User: What is the target, and where is the site?

Expert: It is a rubrerythrin diiron-binding domain-containing protein from Clostridia, possibly just one domain of it. The site is mostly helical and mixes charged side chains with hydrophobic ones.

User: The binder is an antibody Fv, and these are the sequences.

Target: MEDMNRNEIEITTYDRLLRAWENSMELVRDYEMYSKRIEDQKIKEIFKRYAEDEGRHAAELRELLLEYKNKN

Starting design: VH: QVQLVQSGAEVKKPGSSVKVSCKASGGSLSKSYVSWVRQAPGQGLEWMGWIKPISGETNYAQKFQGRVIITADESSNTAYMELNSLKSEDTAVYYCAKDGSRSYYSREYGLRWSLYIWGQGTMVTVSS VL: DIVLTQTPLSLPVSLGDQASISCRSSQSLSEDDFRSYFHWYLQKPGQSPKLLIYKISNRVSGVPDRFSGSGSGTDFTLKISRVEAEDLGVYFCSQTLPFESVTFGAGTKLELK

Backbone model:
Amino acid sequence: MEDMNRNEIEITTYDRLLRAWENSMELVRDYEMYSKRIEDQKIKEIFKRYAEDEGRHAAELRELLLEYKNKN
Amino acid sequence: QVQLVQSGAEVKKPGSSVKVSCKASGGSLSKSYVSWVRQAPGQGLEWMGWIKPISGETNYAQKFQGRVIITADESSNTAYMELNSLKSEDTAVYYCAKDGSRSYYSREYGLRWSLYIWGQGTMVTVSS
Amino acid sequence: DIVLTQTPLSLPVSLGDQASISCRSSQSLSEDDFRSYFHWYLQKPGQSPKLLIYKISNRVSGVPDRFSGSGSGTDFTLKISRVEAEDLGVYFCSQTLPFESVTFGAGTKLELK
């Protein structure tokens, strides 16, 4: 019977951008930490590259957050 | 619901070390941020550091840098805090606490990086 | 390092009073800090702290609506519209920088006159 949607404020576009950016930033850190713990060189290099890719996603999301925040 | 149960009270001599455990049930700590917070008798709350168990990443408050080691064992779903070179000023209740929901679409997503679920606390007394 | 200054440190009240607790952060986390998470905790005597309000104004499930949080920038306020006996204890403000640190204010003891 617990229906959270009846009593919740709708998730805004700003909220979605913020959550996505936070998740991307966390993935960057996780991939970096995983790469340090992995001995298999091939897998290690893949995680390093994924950290870089996710870093670019986070940077783009941050730019969108700045633009959206400034659109009062 | 997740519950955090800490190891029992300890009495320690100055110069020794203590290691407090924090075992979770009803859910995994792996993707959580688990913090350690202490409270000296009659005093406020003092954050010591956190760990994200699945990655092993930690960060420590500067006051405790070099004396505190926070670890986690995913297989036992347990986090640990070790404090070295104990002094009488380290007499306190030590708490573990974890953040809230990690689900992207959860209303409780905003509980992320809060101290949402707390252990019962572990009294550590440092005296000669 | 962020410093959170709570005022007052002690707040004597009668049951039924409105109570207001202020918390000021030493740093404005303006345009470059989308992750400034400001929370309020209550610690009743003999208990662990409990999260009361998260992200400035959101009540944790089960927290009565007589509790409200507000604020922006560096200034934050917790209000209790009508204090009840179960509300007595020590209130801590907290600021979290995700992936970095957690800071607590010194606490405000809400107690009977």
């Amino acid at each position: 019977m617990e229906d959270m949607n009846r009593n919740e404020i709708e998730i805004t576009t700003y909220d979605r951008l913020l959550r996505a950016w936070e998740n991307s930033m966390e993935l960057v850190r996780d991939y970096e930490m995983y790469s340090k713990r992995i001995e298999d060189q091939k897998i290690k290099e893949i995680f390093k590259r994924y950290a870089e890719d996710e870093g670019r996603h986070a940077a783009e999301l941050r730019e969108l957050l700045l633009e959206y925040k400034n659109k009062n | 619901q997740v519950q955090l149960v800490q190891s029992g009270a300890e009495v320690k001599k100055p110069g020794s070390s203590v290691k407090v455990s924090c075992k979770a049930s009803g859910g995994s700590l792996s993707k959580s941020y688990v913090s350690w917070v202490r409270q000296a008798p009659g005093q406020g709350l003092e954050w010591m550091g956190w760990i994200k168990p699945i990655s092993g990443e930690t960060n420590y408050a500067q006051k405790f840098q070099g004396r505190v080691i926070i670890t986690a064992d995913e297989s036992s779903n347990t986090a640990y805090m070790e404090l070295n070179s104990l002094k009488s000023e380290d007499t306190a209740v030590y708490y573990c606490a974890k953040d809230g929901s990690r689900s992207y679409y959860s209303r409780e997503y905003g509980l992320r990086w809060s101290l949402y679920i707390w252990g019962q606390g572990t009294m550590v007394t440092v005296s000669s | 390092d962020i410093v959170l200054t709570q005022t007052p440190l002690s707040l004597p009240v009668s049951l039924g009073d409105q109570a207001s607790i202020s918390c000021r952060s030493s740093q404005s986390l303006s345009e470059d800090d989308f992750r400034s998470y400001f929370h309020w905790y209550l610690q009743k005597p003999g208990q662990s702290p409990k999260l009361l309000i998260y992200k400035i104004s959101n009540r944790v499930s089960g927290v009565p609506d007589r509790f409200s949080g507000s604020g922006s920038g560096t200034d934050f306020t917790l209000k209790i519209s009508r204090v009840e006996a179960e509300d007595l204890g020590v209130y801590f403000c907290s600021q979290t920088l995700p992936f970095e640190s957690v800071t607590f204010g010194a606490g405000t003891k809400l107690e009977l006159k």

How do they meet?

Expert: All structures and binding effects here are computed, not measured. Numbering is sequential along each chain; binder residues carry VH or VL, and unprefixed residues are the target's. VH faces Arg19, Glu26, Asp30 and Met33, while VL reaches Trp21, Glu22, Arg62 and Leu65. Each candidate is built from and compared with the incumbent, the best design so far.

User: What happens with VH Y33L, Y109R and R112K?

Expert: Predicted binding is weaker. VH Leu33 loses the tyrosine's packing on Glu26. VH Arg109 trades contacts with Arg19 and Asn23 for a salt bridge to Asp15, and VH Lys112 keeps the Glu26 bridge but drops its hydrogen bond to Asn23. The new ion pair apparently cannot cover those losses.

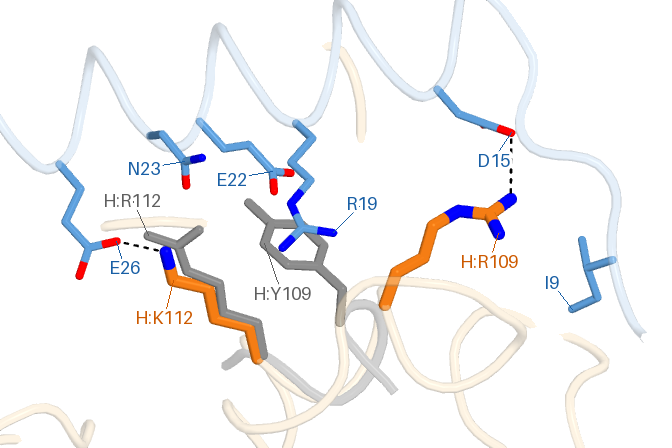
VH Y109R and R112K near Asp15, Arg19, Asn23 and Glu26, with old side chains gray, new ones orange and target residues blue. The close-ups each come from a single predicted structure, whose polar contacts are dashed; only those that persist from model to model count as bonds in the text.

User: And VH Y109K with R112G?

Expert: This candidate ranks far worse. No reliable pose emerges, so its contacts are unknown. It replaces both CDR-H3 side chains that hydrogen-bond to Asn23, and glycine cannot bridge to Glu26.

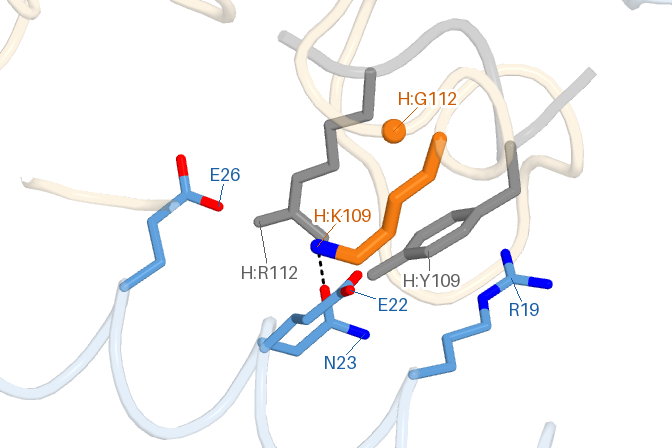
VH Y109K and R112G with Arg19, Glu22, Asn23 and Glu26.

User: What about VH R107T and VL D32E?

Expert: Computed binding goes up sharply, making this the incumbent. VH Thr107 gives up the arginine's salt bridge to Glu8 and only grazes Asn7. VL Glu32, one carbon longer than aspartate, keeps the Arg62 bridge and adds packing there. Better reach may help, but neither mutation is tested alone.

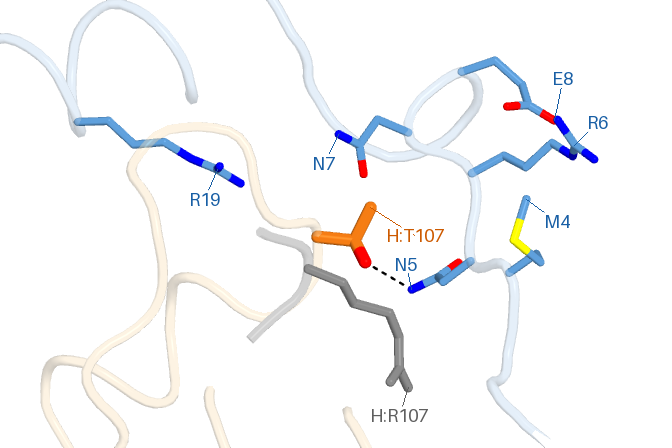
VH R107T beside Asn7, Glu8 and Arg19.

User: How do VH K52R, E57R and Y105H fare?

Expert: They rank worse. VH Arg52 retains the bridges to Glu26 and Asp30, and VH His105 stays peripheral, like the tyrosine. VH Arg57 gains a bridge to Asp30 but puts positive charge beside Arg29, the glutamate's former partner, which is a plausible cost.

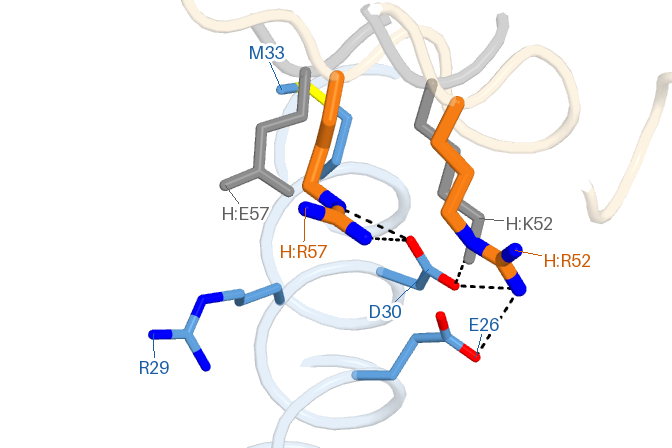
VH E57R and K52R among Glu26, Arg29, Asp30 and Met33.

User: Suppose the mutations are VH Y33R, VH G56F and VL P98V.

Expert: Predicted binding is stronger, and this becomes the incumbent. In CDR-H1, VH Arg33 turns a glancing contact with Glu26 into a salt bridge, despite lying near Arg29. VH Phe56 packs on Arg37, which glycine only skimmed, and VL Val98 packs on Trp21, where proline had no stable contact. Any of the three could contribute.

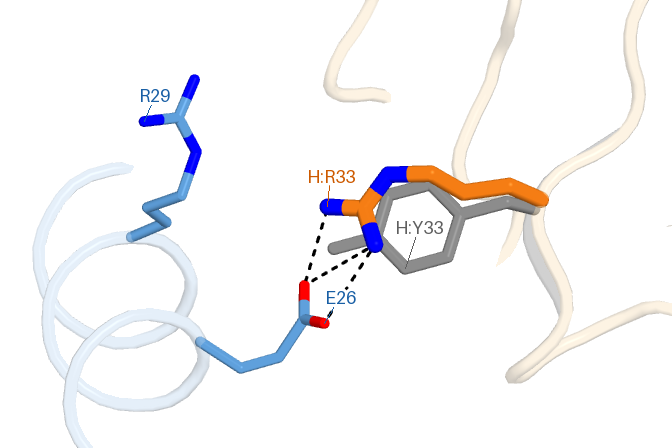
VH Y33R beside Glu26 and Arg29.

User: What do VH R33L, VH F56L and VL E32M do?

Expert: Computed binding goes down. The uncharged replacements forfeit the bridges from VH Arg33 to Glu26 and VL Glu32 to Arg62, while VH Leu56 only brushes Arg37. VL Asp33 picks up Arg62, seemingly without making up the difference.

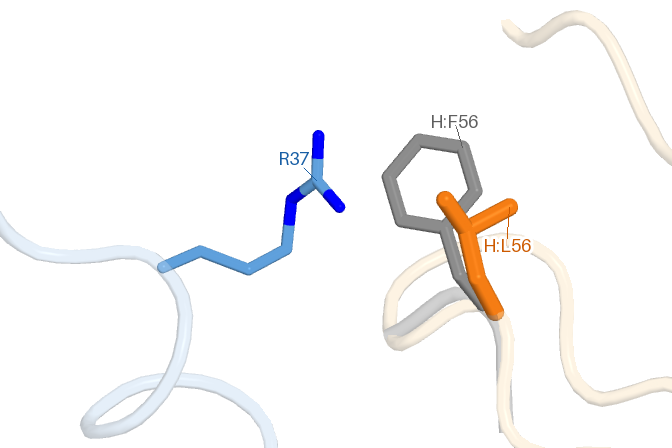
VH F56L next to Arg37.

User: And VL Y37L with F99S?

Expert: The pair is predicted to be severely damaging, and no dependable pose is found. Leucine cannot supply VL Tyr37's hydrogen bond to Glu22. Serine is probably too small to replace VL Phe99, whose ring in CDR-L3 lies against Glu22, Met25, Glu26 and Arg29.

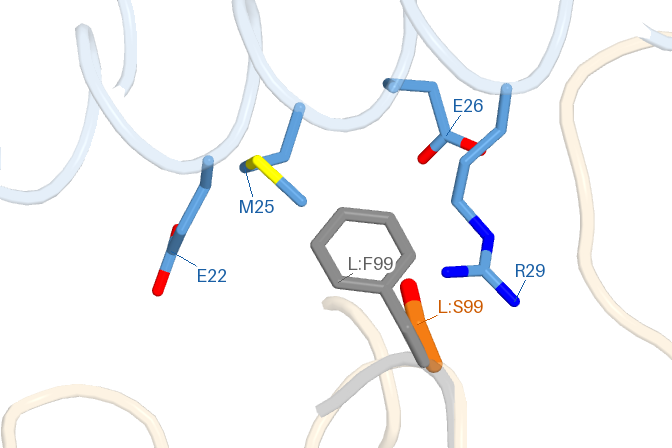
VL F99S, with the candidate laid onto the incumbent's pose, near Glu22, Met25, Glu26 and Arg29.

User: How about VH Y104F with VL R35G and Y37N?

Expert: The candidate ranks worse. VH Phe104 still packs on Arg19 but, lacking a hydroxyl, loses the hydrogen bond to Arg16's backbone. VL Gly35 gives up most of the arginine's contact with Trp21, and VL Asn37 no longer reaches Glu22.

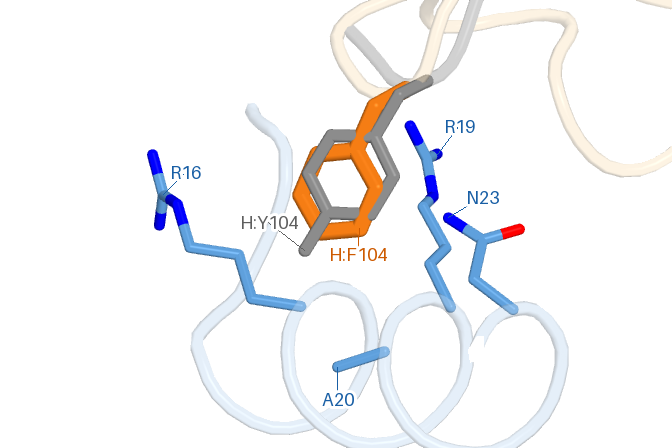
VH Y104F among Arg16, Arg19, Ala20 and Asn23.

User: What comes of VH I54W and VL E31Y?

Expert: Predicted binding is much weaker. Both positions previously made only light contact. Now VH Trp54 packs on Glu26 and hydrogen-bonds to Asp30, while VL Tyr31 engages Lys69. However, the pose shifts and VH Arg33 loses its Glu26 bridge, so the additions may displace something more valuable.

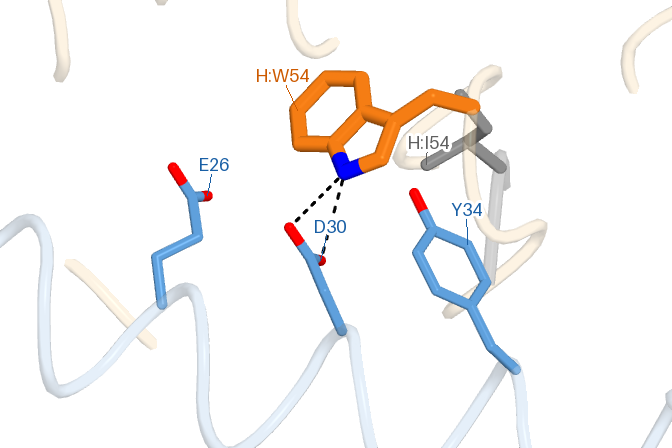
VH I54W with Glu26, Asp30 and Tyr34.

User: And VH R33S with S55G?

Expert: Computed binding drops steeply, leaving no trustworthy pose to inspect. The mutations remove the charge VH Arg33 offers Glu26 and the small side chain VH Ser55 rests on Met33; their shares cannot be separated.

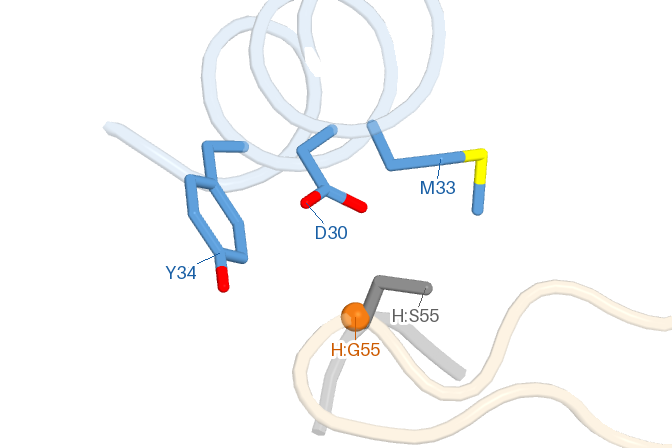
VH S55G, with the candidate laid onto the incumbent's pose, near Asp30, Met33 and Tyr34.

User: What about VH R112K and VL R35E?

Expert: This ranks far worse. VH Lys112 preserves the arginine's links to Asn23 and Glu26, while VL Glu35 packs on Leu18 instead of Trp21. Losing that packing and adding negative charge near an acidic surface could hurt, though the contacts do not fully explain so large a drop.

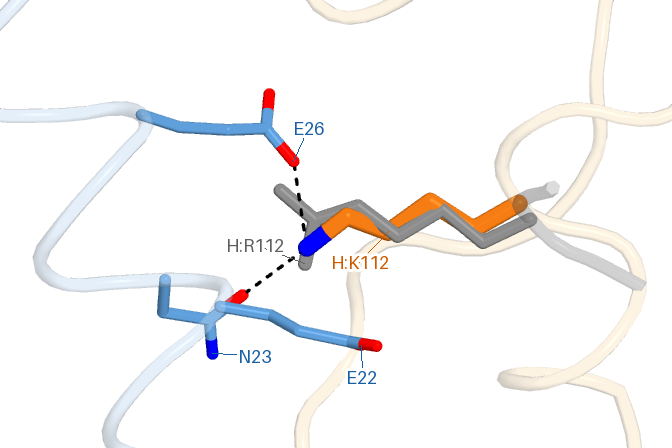
VH R112K beside Glu22, Asn23 and Glu26.

User: How does VH I54W do with VL D33Q?

Expert: Predicted binding is far weaker. VL Gln33 loses the aspartate's bridge to Lys69. VH Trp54 again contacts Glu26 and Asp30, while the bridges from VH Arg33 to Glu26 and VH Lys52 to Asp30 disappear. Both tryptophan candidates thus suggest that this bulky ring crowds the charge network.

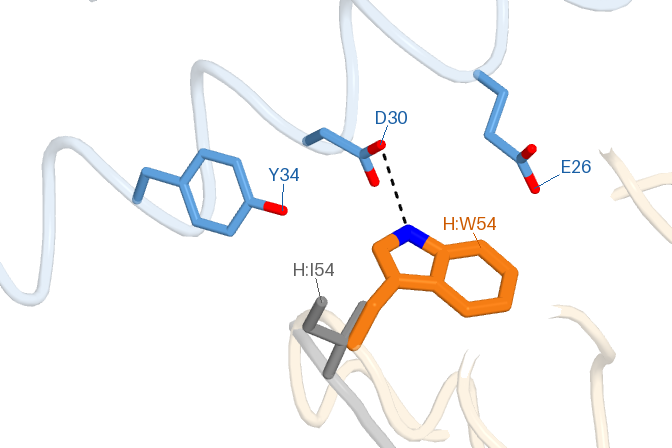
VH I54W near Glu26, Asp30 and Tyr34.

User: What happens with VH K52N, VL E32A and VL Y37D?

Expert: Computed binding goes down a long way. VH Asn52 offers Glu26 and Asp30 neutral hydrogen bonds in place of salt bridges. VL Ala32 loses Arg62, and both VL Asp37 and VH Trp113 lose contact with Glu22. Several polar anchors go at once.

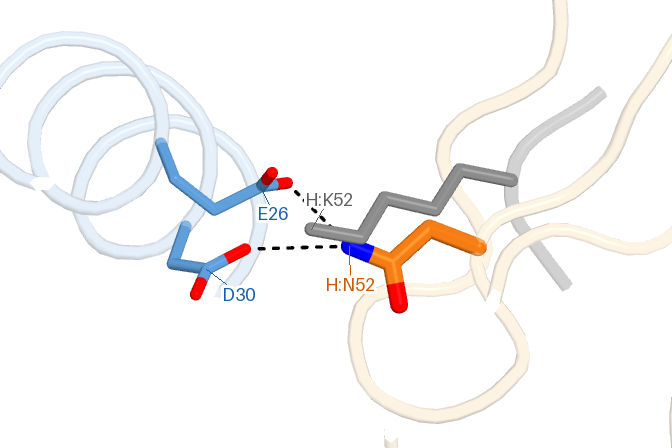
VH K52N facing Glu26 and Asp30.

User: And VH R112F with VL Y37N?

Expert: They are predicted to be damaging. VH Phe112 merely grazes Glu22, and its nonpolar ring cannot reproduce the arginine's bonds to Asn23 and Glu26. VL Asn37 again seems too short to hold Glu22.

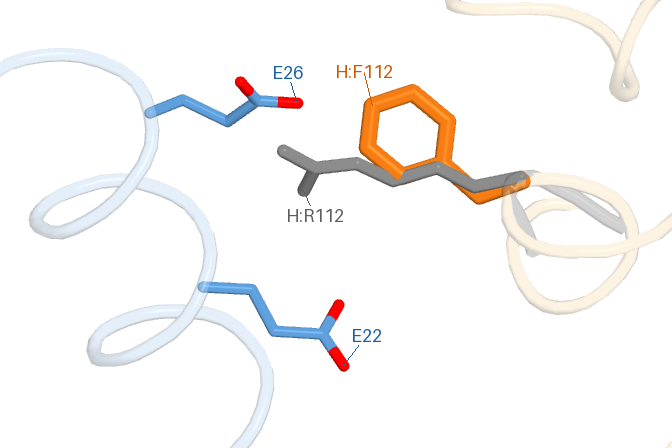
VH R112F near Glu22 and Glu26, with the incumbent laid onto the candidate's pose.

User: What about VH K52Y and T107A?

Expert: The candidate ranks much worse. VH Tyr52 hardly meets Glu26 or Asp30, and VH Ala107 loses the packing that threonine makes on Ile9 in this incumbent. VH Arg102 picks up Asp30, but apparently cannot stand in for a lysine bridging both acids.

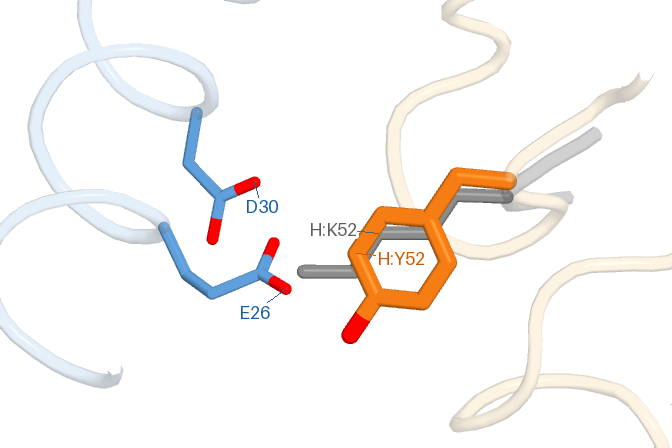
VH K52Y beside Glu26 and Asp30.

User: How do VH Y105R, VL F34L and VL Y37R fare?

Expert: Predicted binding is weaker. VH Arg105 loses the tyrosine's faint contacts. VL Leu34 still covers Trp21, Leu65 and Leu66 but misses Leu18, which phenylalanine reaches. VL Arg37 replaces the hydrogen bond to Glu22 with a salt bridge, yet VH Trp113 and VL Phe99 stop packing there, perhaps offsetting it.

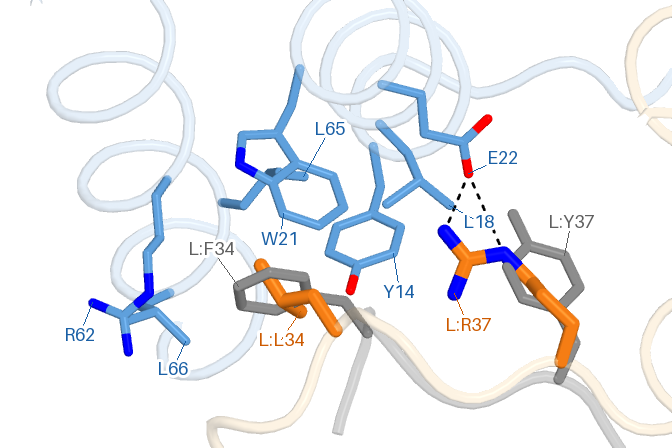
VL F34L and Y37R among Leu18, Trp21, Glu22, Leu65 and Leu66.

User: And VH Y104D with VL D33Y?

Expert: Computed binding goes down. VH Asp104 keeps none of the tyrosine's contacts with Arg16, Arg19 and Asn23, so opposite charge alone does not appear to secure those arginines. VL Tyr33 packs on Lys69 but sacrifices the salt bridge.

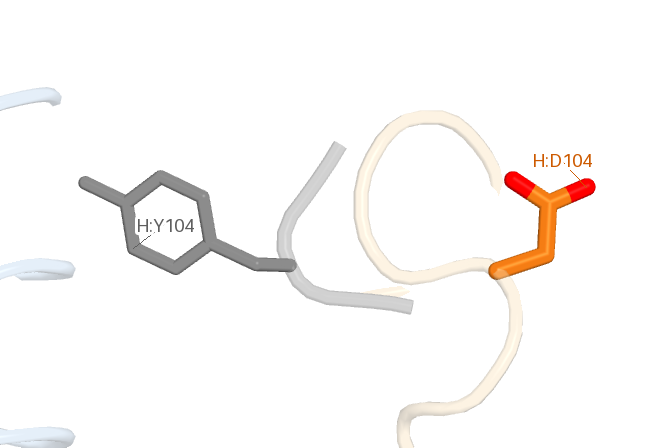
VH Y104D, with the incumbent laid onto the candidate's pose and no target residue close enough to draw.

User: What do VH R33Y, E57D and L111Y do?

Expert: They rank far worse. VH Asp57 keeps the glutamate's contacts with Arg29 and Met33, and VH Tyr111, like leucine, has no stable target contact. VH Tyr33 loses the Glu26 bridge, while VH Tyr104 and VH Ser106 lose backbone hydrogen bonds to Arg19. These losses are the likeliest explanation, though no mutation is isolated.

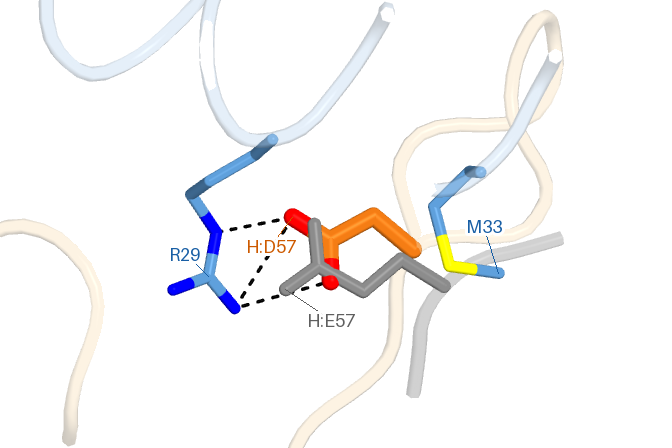
VH E57D next to Arg29 and Met33.

User: Which design is best overall?

Expert: It is the incumbent carrying VH Y33R, G56F and R107T with VL D32E and P98V. Its predicted binding is far stronger than the starting design's, and its modelled interface is confident.

Final design: VH: QVQLVQSGAEVKKPGSSVKVSCKASGGSLSKSRVSWVRQAPGQGLEWMGWIKPISFETNYAQKFQGRVIITADESSNTAYMELNSLKSEDTAVYYCAKDGSRSYYSTEYGLRWSLYIWGQGTMVTVSS VL: DIVLTQTPLSLPVSLGDQASISCRSSQSLSEEDFRSYFHWYLQKPGQSPKLLIYKISNRVSGVPDRFSGSGSGTDFTLKISRVEAEDLGVYFCSQTLVFESVTFGAGTKLELK

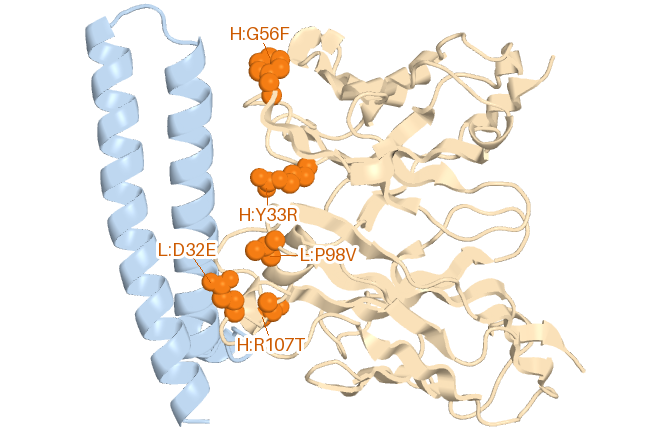
The whole final complex, with the target pale blue, the binder pale orange and side chains that differ from the start as orange spheres.

User: So what does this target want from a binder?

Expert: The predictions favor positive charge around Glu26: VH Arg33, VH Lys52, which also bridges Asp30, and VH Arg112, which also hydrogen-bonds to Asn23. They favor acids opposite the basic residues, with VH Glu57 at Arg29, VL Glu32 at Arg62 and VL Asp33 at Lys69.

Aromatics supply much of the rest. VL Phe34 covers the hydrophobic patch of Leu18, Trp21, Leu65 and Leu66, with VL Arg35 and VL Val98 also against Trp21. VL Phe99 lies on Met25 and its neighbors, and VH Phe56 on Arg37. VH Tyr104 and VH Tyr109 combine packing on Arg19 with hydrogen bonds, while VL Tyr37 and VH Trp113 hold Glu22.

The predictions disfavor neutralizing the salt bridges, shrinking these aromatics, or introducing tryptophan at VH 54, arginine at VH 57 or glutamate at VL 35. Since every candidate combines mutations, each single-position preference remains an inference.